The target was the pimelyl-ACP methyl ester esterase BioV from an unclassified Helicobacter.

Target sequence: MHFSGFCFQGEEDLFSRFSHKSTYDVSGFSYGAQKACEEVVNRLNKSHRVHKLILYSPAFFQDKTEAYKRLQLSLFKKNKETYMQNFLKQIGINEENKRYFKEGNFNDLEDLLSYNWDADKLEFIVKKGVCIEVFLGECDEIIDAEIAKDFFASVAIVYFIRGANHCLINDTYHKNKKLNL

Starting nanobody, numbered sequentially along its chain: QVQLVESGGGLVQAGGSLRLSCAASGRTSSDFPPGWFRQAPGKEREFVAAIYGSRGSTYYADSVKGRFTISRDNAKNTVYLQMNSLKPEDTAVYYCAAYVFTEKEKNEIEVEYYWGQGTQVTVSS

Predicted starting complex, target first:
Amino acid sequence: MHFSGFCFQGEEDLFSRFSHKSTYDVSGFSYGAQKACEEVVNRLNKSHRVHKLILYSPAFFQDKTEAYKRLQLSLFKKNKETYMQNFLKQIGINEENKRYFKEGNFNDLEDLLSYNWDADKLEFIVKKGVCIEVFLGECDEIIDAEIAKDFFASVAIVYFIRGANHCLINDTYHKNKKLNL
Amino acid sequence: QVQLVESGGGLVQAGGSLRLSCAASGRTSSDFPPGWFRQAPGKEREFVAAIYGSRGSTYYADSVKGRFTISRDNAKNTVYLQMNSLKPEDTAVYYCAAYVFTEKEKNEIEVEYYWGQGTQVTVSS
């Protein structure tokens, strides 16, 4: 089961190169990572089997101020078209992944910005025998990947991908061509 | 330092076959190159095929499923791409790529993505 990110639908294929997913695995991208976490808690409370919780660039904004969050919501409401153009640029939209784009809504943005990742909840998941894997892009322009890494490493295995953007696409060809040398 | 060297490219007629090889050298690692990518003129680099995990699970782009086969030889530290029923639209520079996984601290794995220099594949009609 996979939960899609903000403004995305069907994007799971973008992440197939990073992990082999089984029937008992739950995954989510960005906003969908928050939903995946809540789904796993719900399944575990019903004594259902979960093998892995896989978080791709989890939407992580608890390091931001309330002023920052209010500004994001205000810009989305006031200038949605401009906000979305900047968002798509920051997320790393390109010809490969733009086919997964779906227009987002205000309520989803409000929910993802206000979500609080709880280390005790994540420890509960791990204590139930679930492996938590987190994938983060070094060059993520949506979240602070370094801060997210430090938070999740206490309870999960964190894969920190050098040169990758929010979509976990390695952009070293465009950013620094020296990687091929 | 990991070095990835592609070989086996060339000119072939439509319907023909080629076998690409990617040999990893330098620092020895259990993290072998997971797959192949390609870049046609004027297009962005795209995924072609990957082989992952201890069981050798394979993944393919829809455009190459049934025609291309990825495999590996762990003894030679080499990944292969067998390309059959080639089409002009398969014309591209083919790159092999690898993730190298390095544990920096407990539960923190740095992942670095290495690319080869590429091998040209040209399919004439």

Every structure and binding outcome described here was computed, not measured.

## Mutant 1

For N107->F + E108->M + E112->T + Y114->N, all in CDR3, the predicted verdict was a binder equivalent to the starting design. The pose shifted, and F107 traded the target's A156 for I157 while keeping a backbone hydrogen bond to V158. M108 removed a negative charge near the target's D150 but lost A153. T112 still touched the target's R162, and position 114 lost only a marginal contact. The starting design was retained.

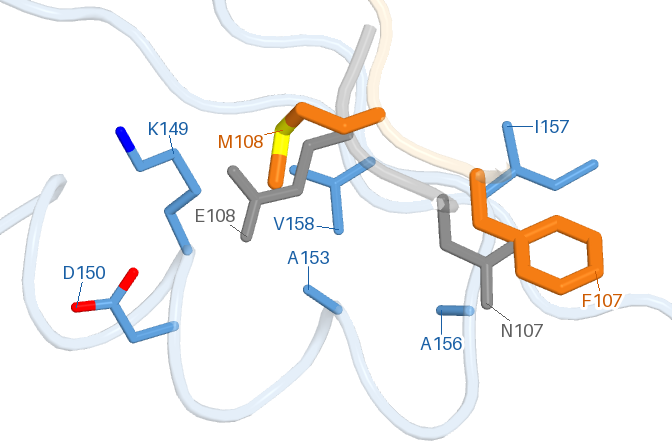
N107->F and E108->M near target K149, D150, A153 and A156 to V158, with old side chains gray, new ones orange and target residues blue. Here and below, any dashes link polar atoms that lie close in one sampled model; a bond that most other predictions lack is treated as absent in the text.

## Mutant 2

According to the prediction, Y99->D + F101->A + V111->I + E112->D made the binder no better or worse at holding the target. In CDR3, D99 and D112 formed salt bridges with the target's R17 and R162, respectively, and I111 kept valine's contacts. However, removing the rings at 99 and 101 cost their packing on the target's R17, F18 and Y159. Gains and losses may have cancelled, and the mutations were dropped.

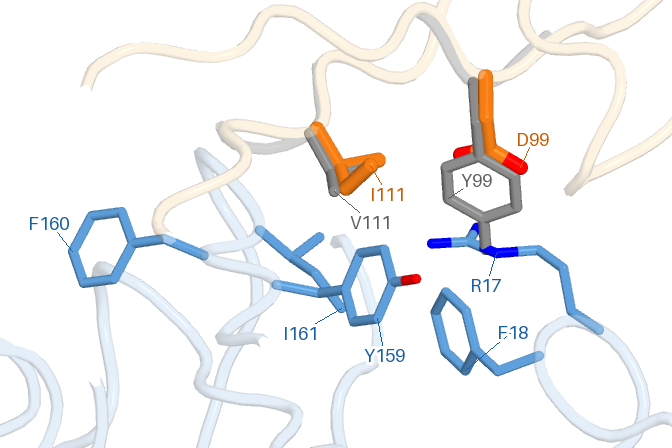
V111->I and Y99->D with target R17, F18 and Y159 to I161.

## Mutant 3

With K106->M swapped into CDR3, the nanobody ended up a weaker predicted binder. The lysine had made no steady target contact, and the mutant could not be placed reliably, so contacts did not explain the loss. K106 stayed.

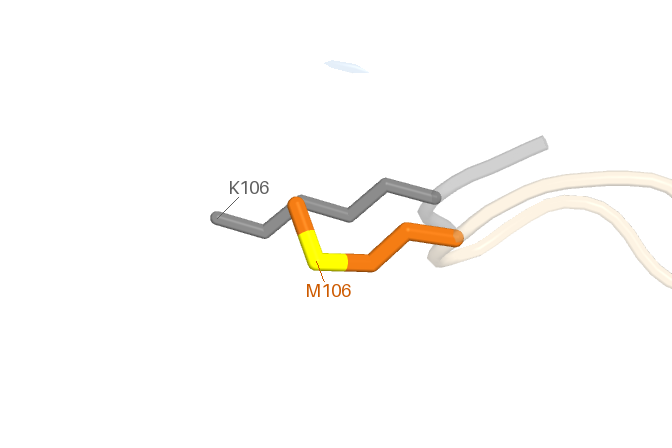
K106->M, with no target residue close enough to draw.

## Mutant 4

The computed verdict on Y59->K was an equivalent binder. This CDR2 tyrosine had only grazed the target's S16, and lysine found no lasting partner in the shifted pose. Apparently little was at stake here in the starting design, which remained the best so far.

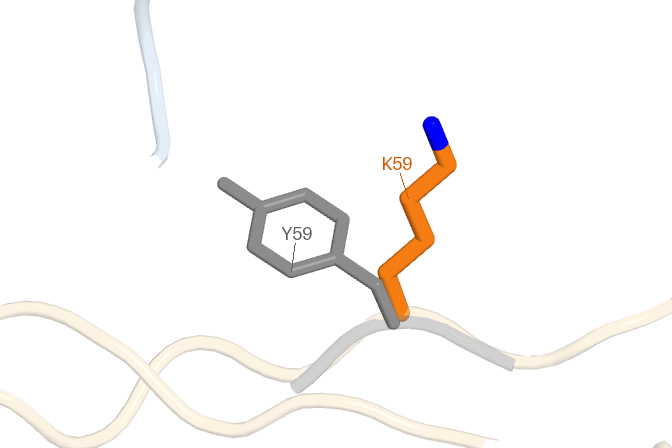
Y59->K, with the old binder laid onto the new pose and no target residue close enough to draw.

## Mutant 5

Y99->D + E108->Q was predicted to make the binder better at holding the target. D99 again exchanged tyrosine's packing and hydrogen bond for a salt bridge with R17, on a target helix. Q108 kept its packing on the target's K149 and A153 while shedding the negative charge near D150. Both changes plausibly improved the charge match, though neither was tested alone. This became the best design so far.

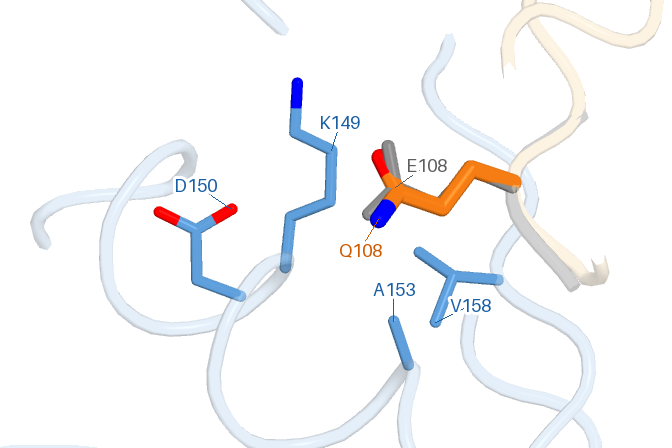
E108->Q with target K149, D150, A153 and V158.

## Mutant 6

Introducing Y113->R into CDR3 gave a stronger predicted binder. The tyrosine had by now been resting on the target's R17 and T172, whereas arginine placed a like charge near R17, normally a liability. However, the pose shifted: the binder's Y59 settled on S16, and its D62 formed a salt bridge with the target's R99. These indirect gains may have outweighed the repulsion. R113 was carried forward.

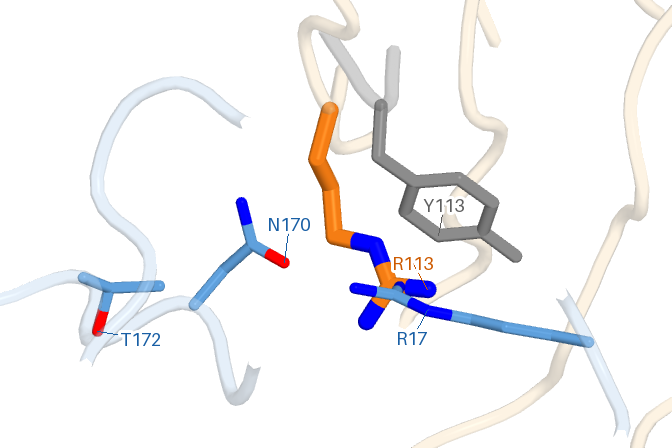
Y113->R with target R17, N170 and T172.

## Mutant 7

For Y59->I + D99->W, the predicted verdict was a severely impaired binder. I59 lost the contact with the target's S16. W99 lay against the target's I161 and N170 but could not replace the salt bridge with R17. Either loss could have been responsible, and the best design so far was unchanged.

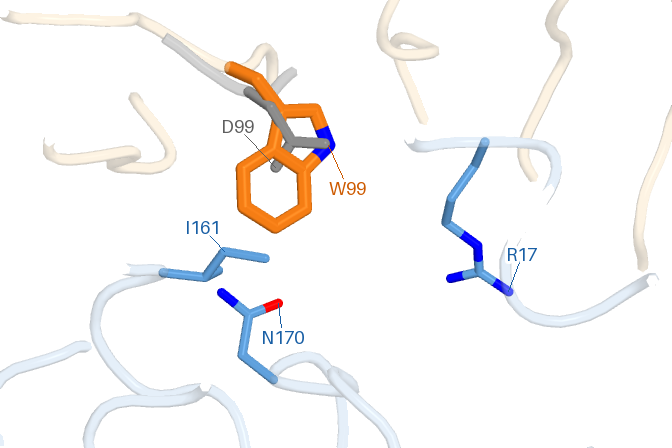
D99->W with target R17, I161 and N170.

## Mutant 8

According to the prediction, R113->E made the binder worse at holding the target. Glutamate turned the repulsion from the target's R17 into a salt bridge, but the pose moved. The binder's Y52 and Y59 both left S16, and its D62 parted from the target's R99. One attractive pair apparently did not repay the contacts lost elsewhere, so R113 stayed.

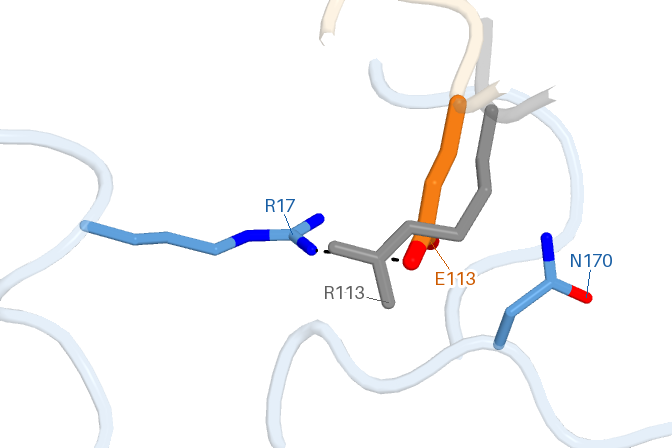
R113->E with target R17 and N170.

## Mutant 9

With G53->L + S54->G + E103->P + V111->I, modelled binding ended up much like that of the best design so far. Positions 53 and 54 in CDR2 and 103 in CDR3 had no steady target contact before or after. I111, one carbon larger than valine, preserved the packing on the target's Y159 and I161 and the backbone bonds to F160 and R162. The binder's N107 gained a hydrogen bond to the backbone of A153, without evident benefit. Nothing was carried forward.

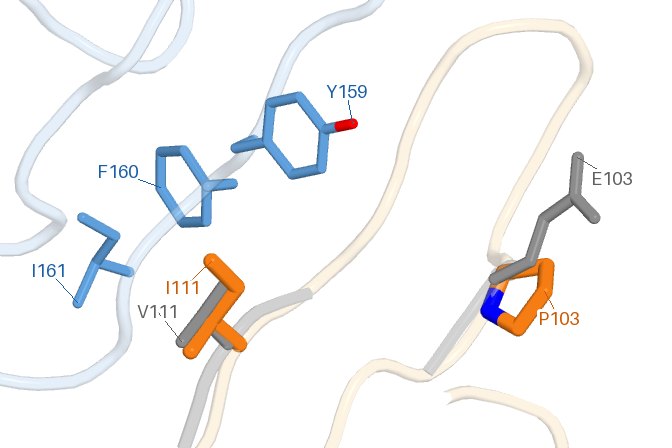
V111->I and E103->P with target Y159, F160 and I161.

## Mutant 10

The computed verdict on R55->D was an improved binder. Neither side chain held a steady target contact from this CDR2 position, so direct contacts did not explain the gain. The pose shifted, perhaps in response to the reversed charge acting at a distance. This mutant became the best design so far.

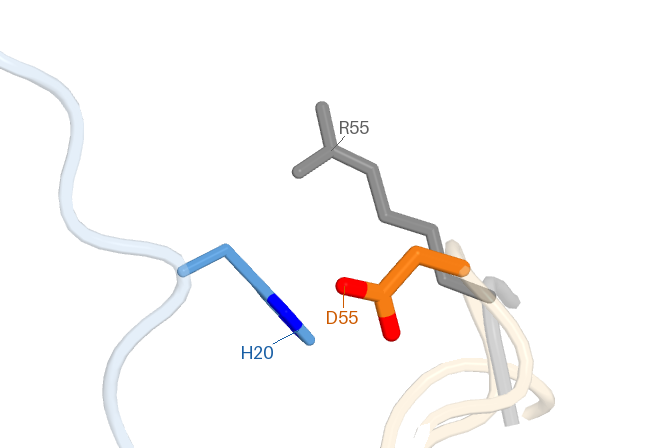
R55->D with target H20.

## Mutant 11

Y59->F + I109->L was predicted to make the binder far worse at holding the target. F59 lacked tyrosine's hydroxyl but still packed on the target's S16. In CDR3, L109 kept the backbone bonds to the target's V158 and F160 and the packing on Y159, but lost I157. The binder's F32 also left R17. Isoleucine's β-branched shape favors an extended backbone and may have suited this strand pairing better, although the two mutations were not separated. Both were discarded.

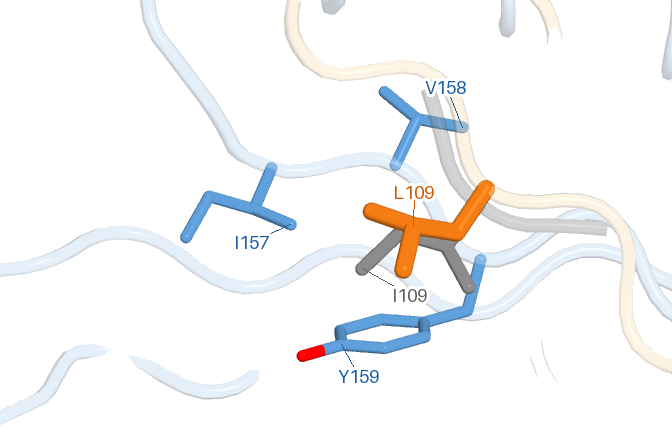
I109->L with target I157, V158 and Y159.

## Mutant 12

Swapping P34->V into CDR1 left predicted binding about level with the best design so far. Neither residue touched the target steadily. The shifted pose separated the binder's F32 from R17 and its D62 from the target's R99, suggesting that these contacts were dispensable by this stage. P34 was retained.

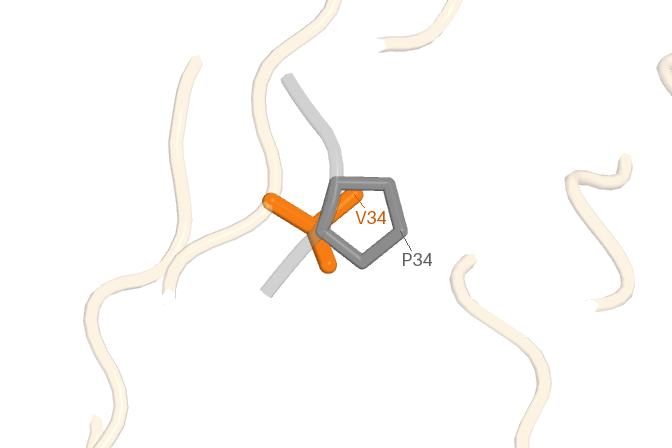
P34->V, with no target residue close enough to draw.

## Mutant 13

For Y52->F + Y59->F + V111->G + R113->Q, the predicted verdict was a greatly impaired binder. G111 kept its backbone bonds but had no side chain to cover the target's Y159 and I161, a plausible cost. F52 slid from the target's S16 and R17 toward S19, while F59 touched S16 and Q113 still met N170. Contacts elsewhere rearranged, with the binder's W115 leaving D171. No single mutation could be blamed, and none was kept.

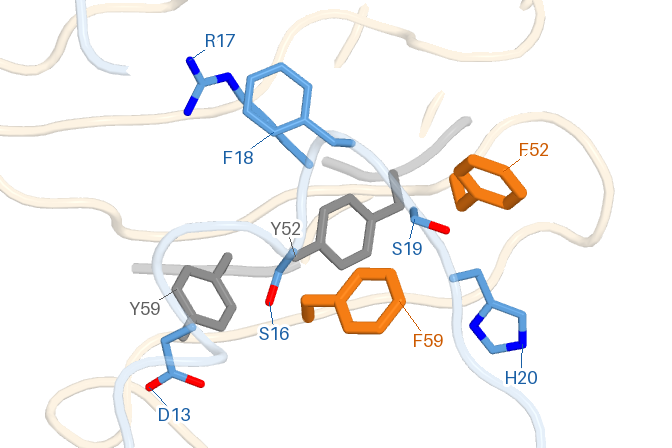
Y52->F and Y59->F with target D13 and S16 to H20.

## Mutant 14

According to the prediction, P33->S + Y52->R + S57->G + E105->G made the binder better at holding the target. Only position 52, in CDR2, made steady contact. Tyrosine had packed on the target's S16, R17 and H20, whereas the long, flexible arginine lay along R17 to H20 and hydrogen-bonded to the backbone of S16. The binder's Y59 also reached R17, and its N107 packed on A156. R52 offered the most direct explanation, but the other mutations may have helped by altering loop flexibility. All four were carried forward.

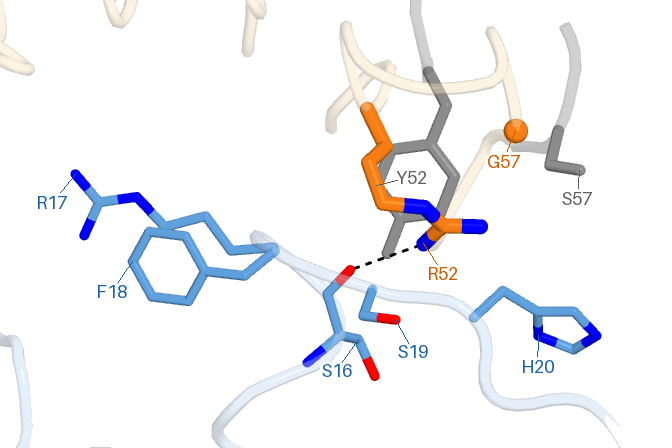
Y52->R and S57->G with target S16 to H20, the old binder laid onto the new pose.

## Mutant 15

With Y59->H + V111->L + E112->Y + R113->Y, the nanobody ended up a much weaker predicted binder. No dependable pose emerged, so only the former contacts could be assessed. Y59 had packed on the target's S16 and R17, V111 on Y159 and I161, and E112 on R162. R113 had acquired a salt bridge with the target's D171, which tyrosine could not reproduce. The best design so far stood.

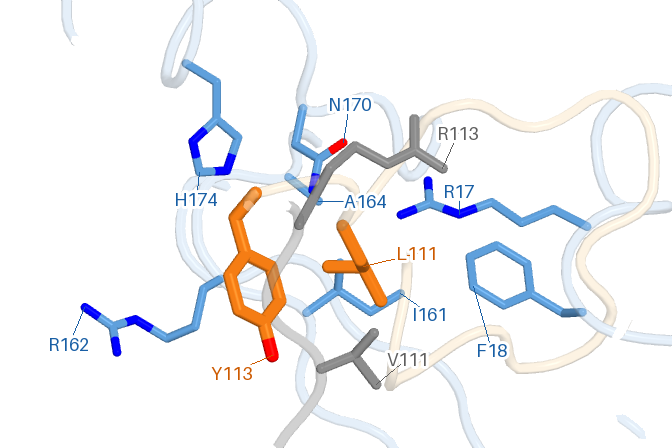
R113->Y and V111->L near target R17, I161, R162, N170 and H174, the mutant laid onto the earlier design's pose.

## Mutant 16

The computed verdict on R52->Q + D99->G was a severely impaired binder, again without a reliable pose. Glutamine shortened the side chain that had spanned the target's S16 to H20, and glycine removed the acid paired with R17. Weakening two holds on the same patch probably explained the loss, and both mutations were rejected.

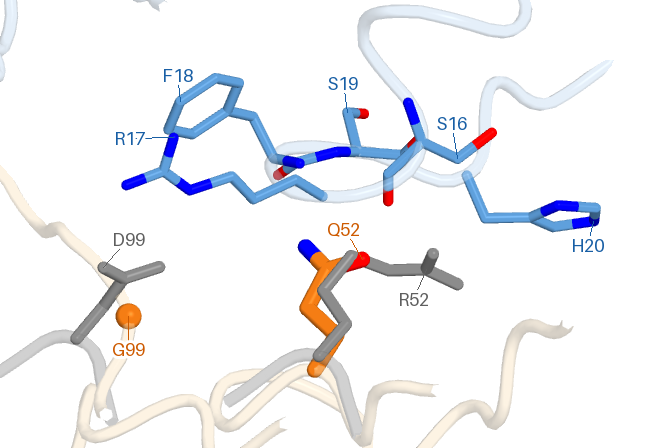
R52->Q and D99->G with target S16 to H20, the mutant laid onto the earlier design's pose.

## The best design

Mutant 14 was the best overall, with a confidently modelled interface and far better predicted binding than the start. It carried P33->S + Y52->R + R55->D + S57->G + Y99->D + E105->G + E108->Q + Y113->R.

Final sequence: QVQLVESGGGLVQAGGSLRLSCAASGRTSSDFSPGWFRQAPGKEREFVAAIRGSDGGTYYADSVKGRFTISRDNAKNTVYLQMNSLKPEDTAVYYCAADVFTEKGKNQIEVERYWGQGTQVTVSS

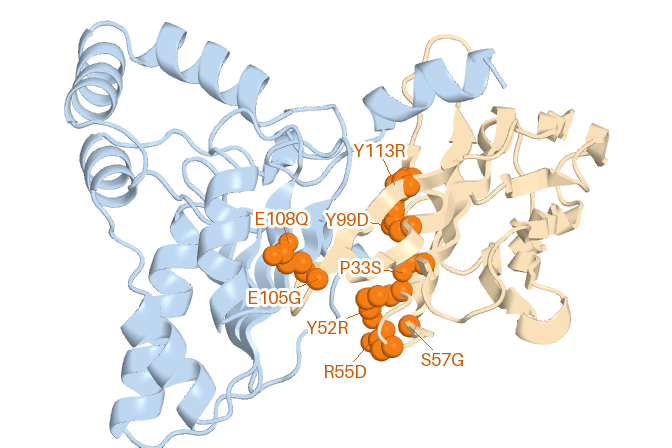
The final complex, with the target pale blue, the binder pale orange and side chains that differ from the start as orange spheres.

## What the predictions favored

The predictions favored a CDR3 whose residues 107, 109 and 111 paired backbone to backbone with the target's V158, F160 and R162. Hydrophobic, β-branched side chains suited this pairing: isoleucine at 109, and valine or isoleucine at 111. Beside them, the binder's F101 covered Y159, its acidic E110 paired with R162, and neutral Q108 avoided a like charge near the target's D150.

At the target's S16 to H20 patch, the favored binder offered a long hydrogen-bond donor, R52, an aromatic Y59, and an acidic D99 opposite R17. Aspartate was preferred at 55 despite making no steady contact. Arginine was preferred at 113, where it ultimately paired with the target's D171.

The single mutations to avoid were K106->M and R113->E. Leucine at 109, leucine or glycine at 111, and tryptophan or glycine at 99 also warranted caution, although each appeared only alongside other mutations in designs predicted to bind far worse.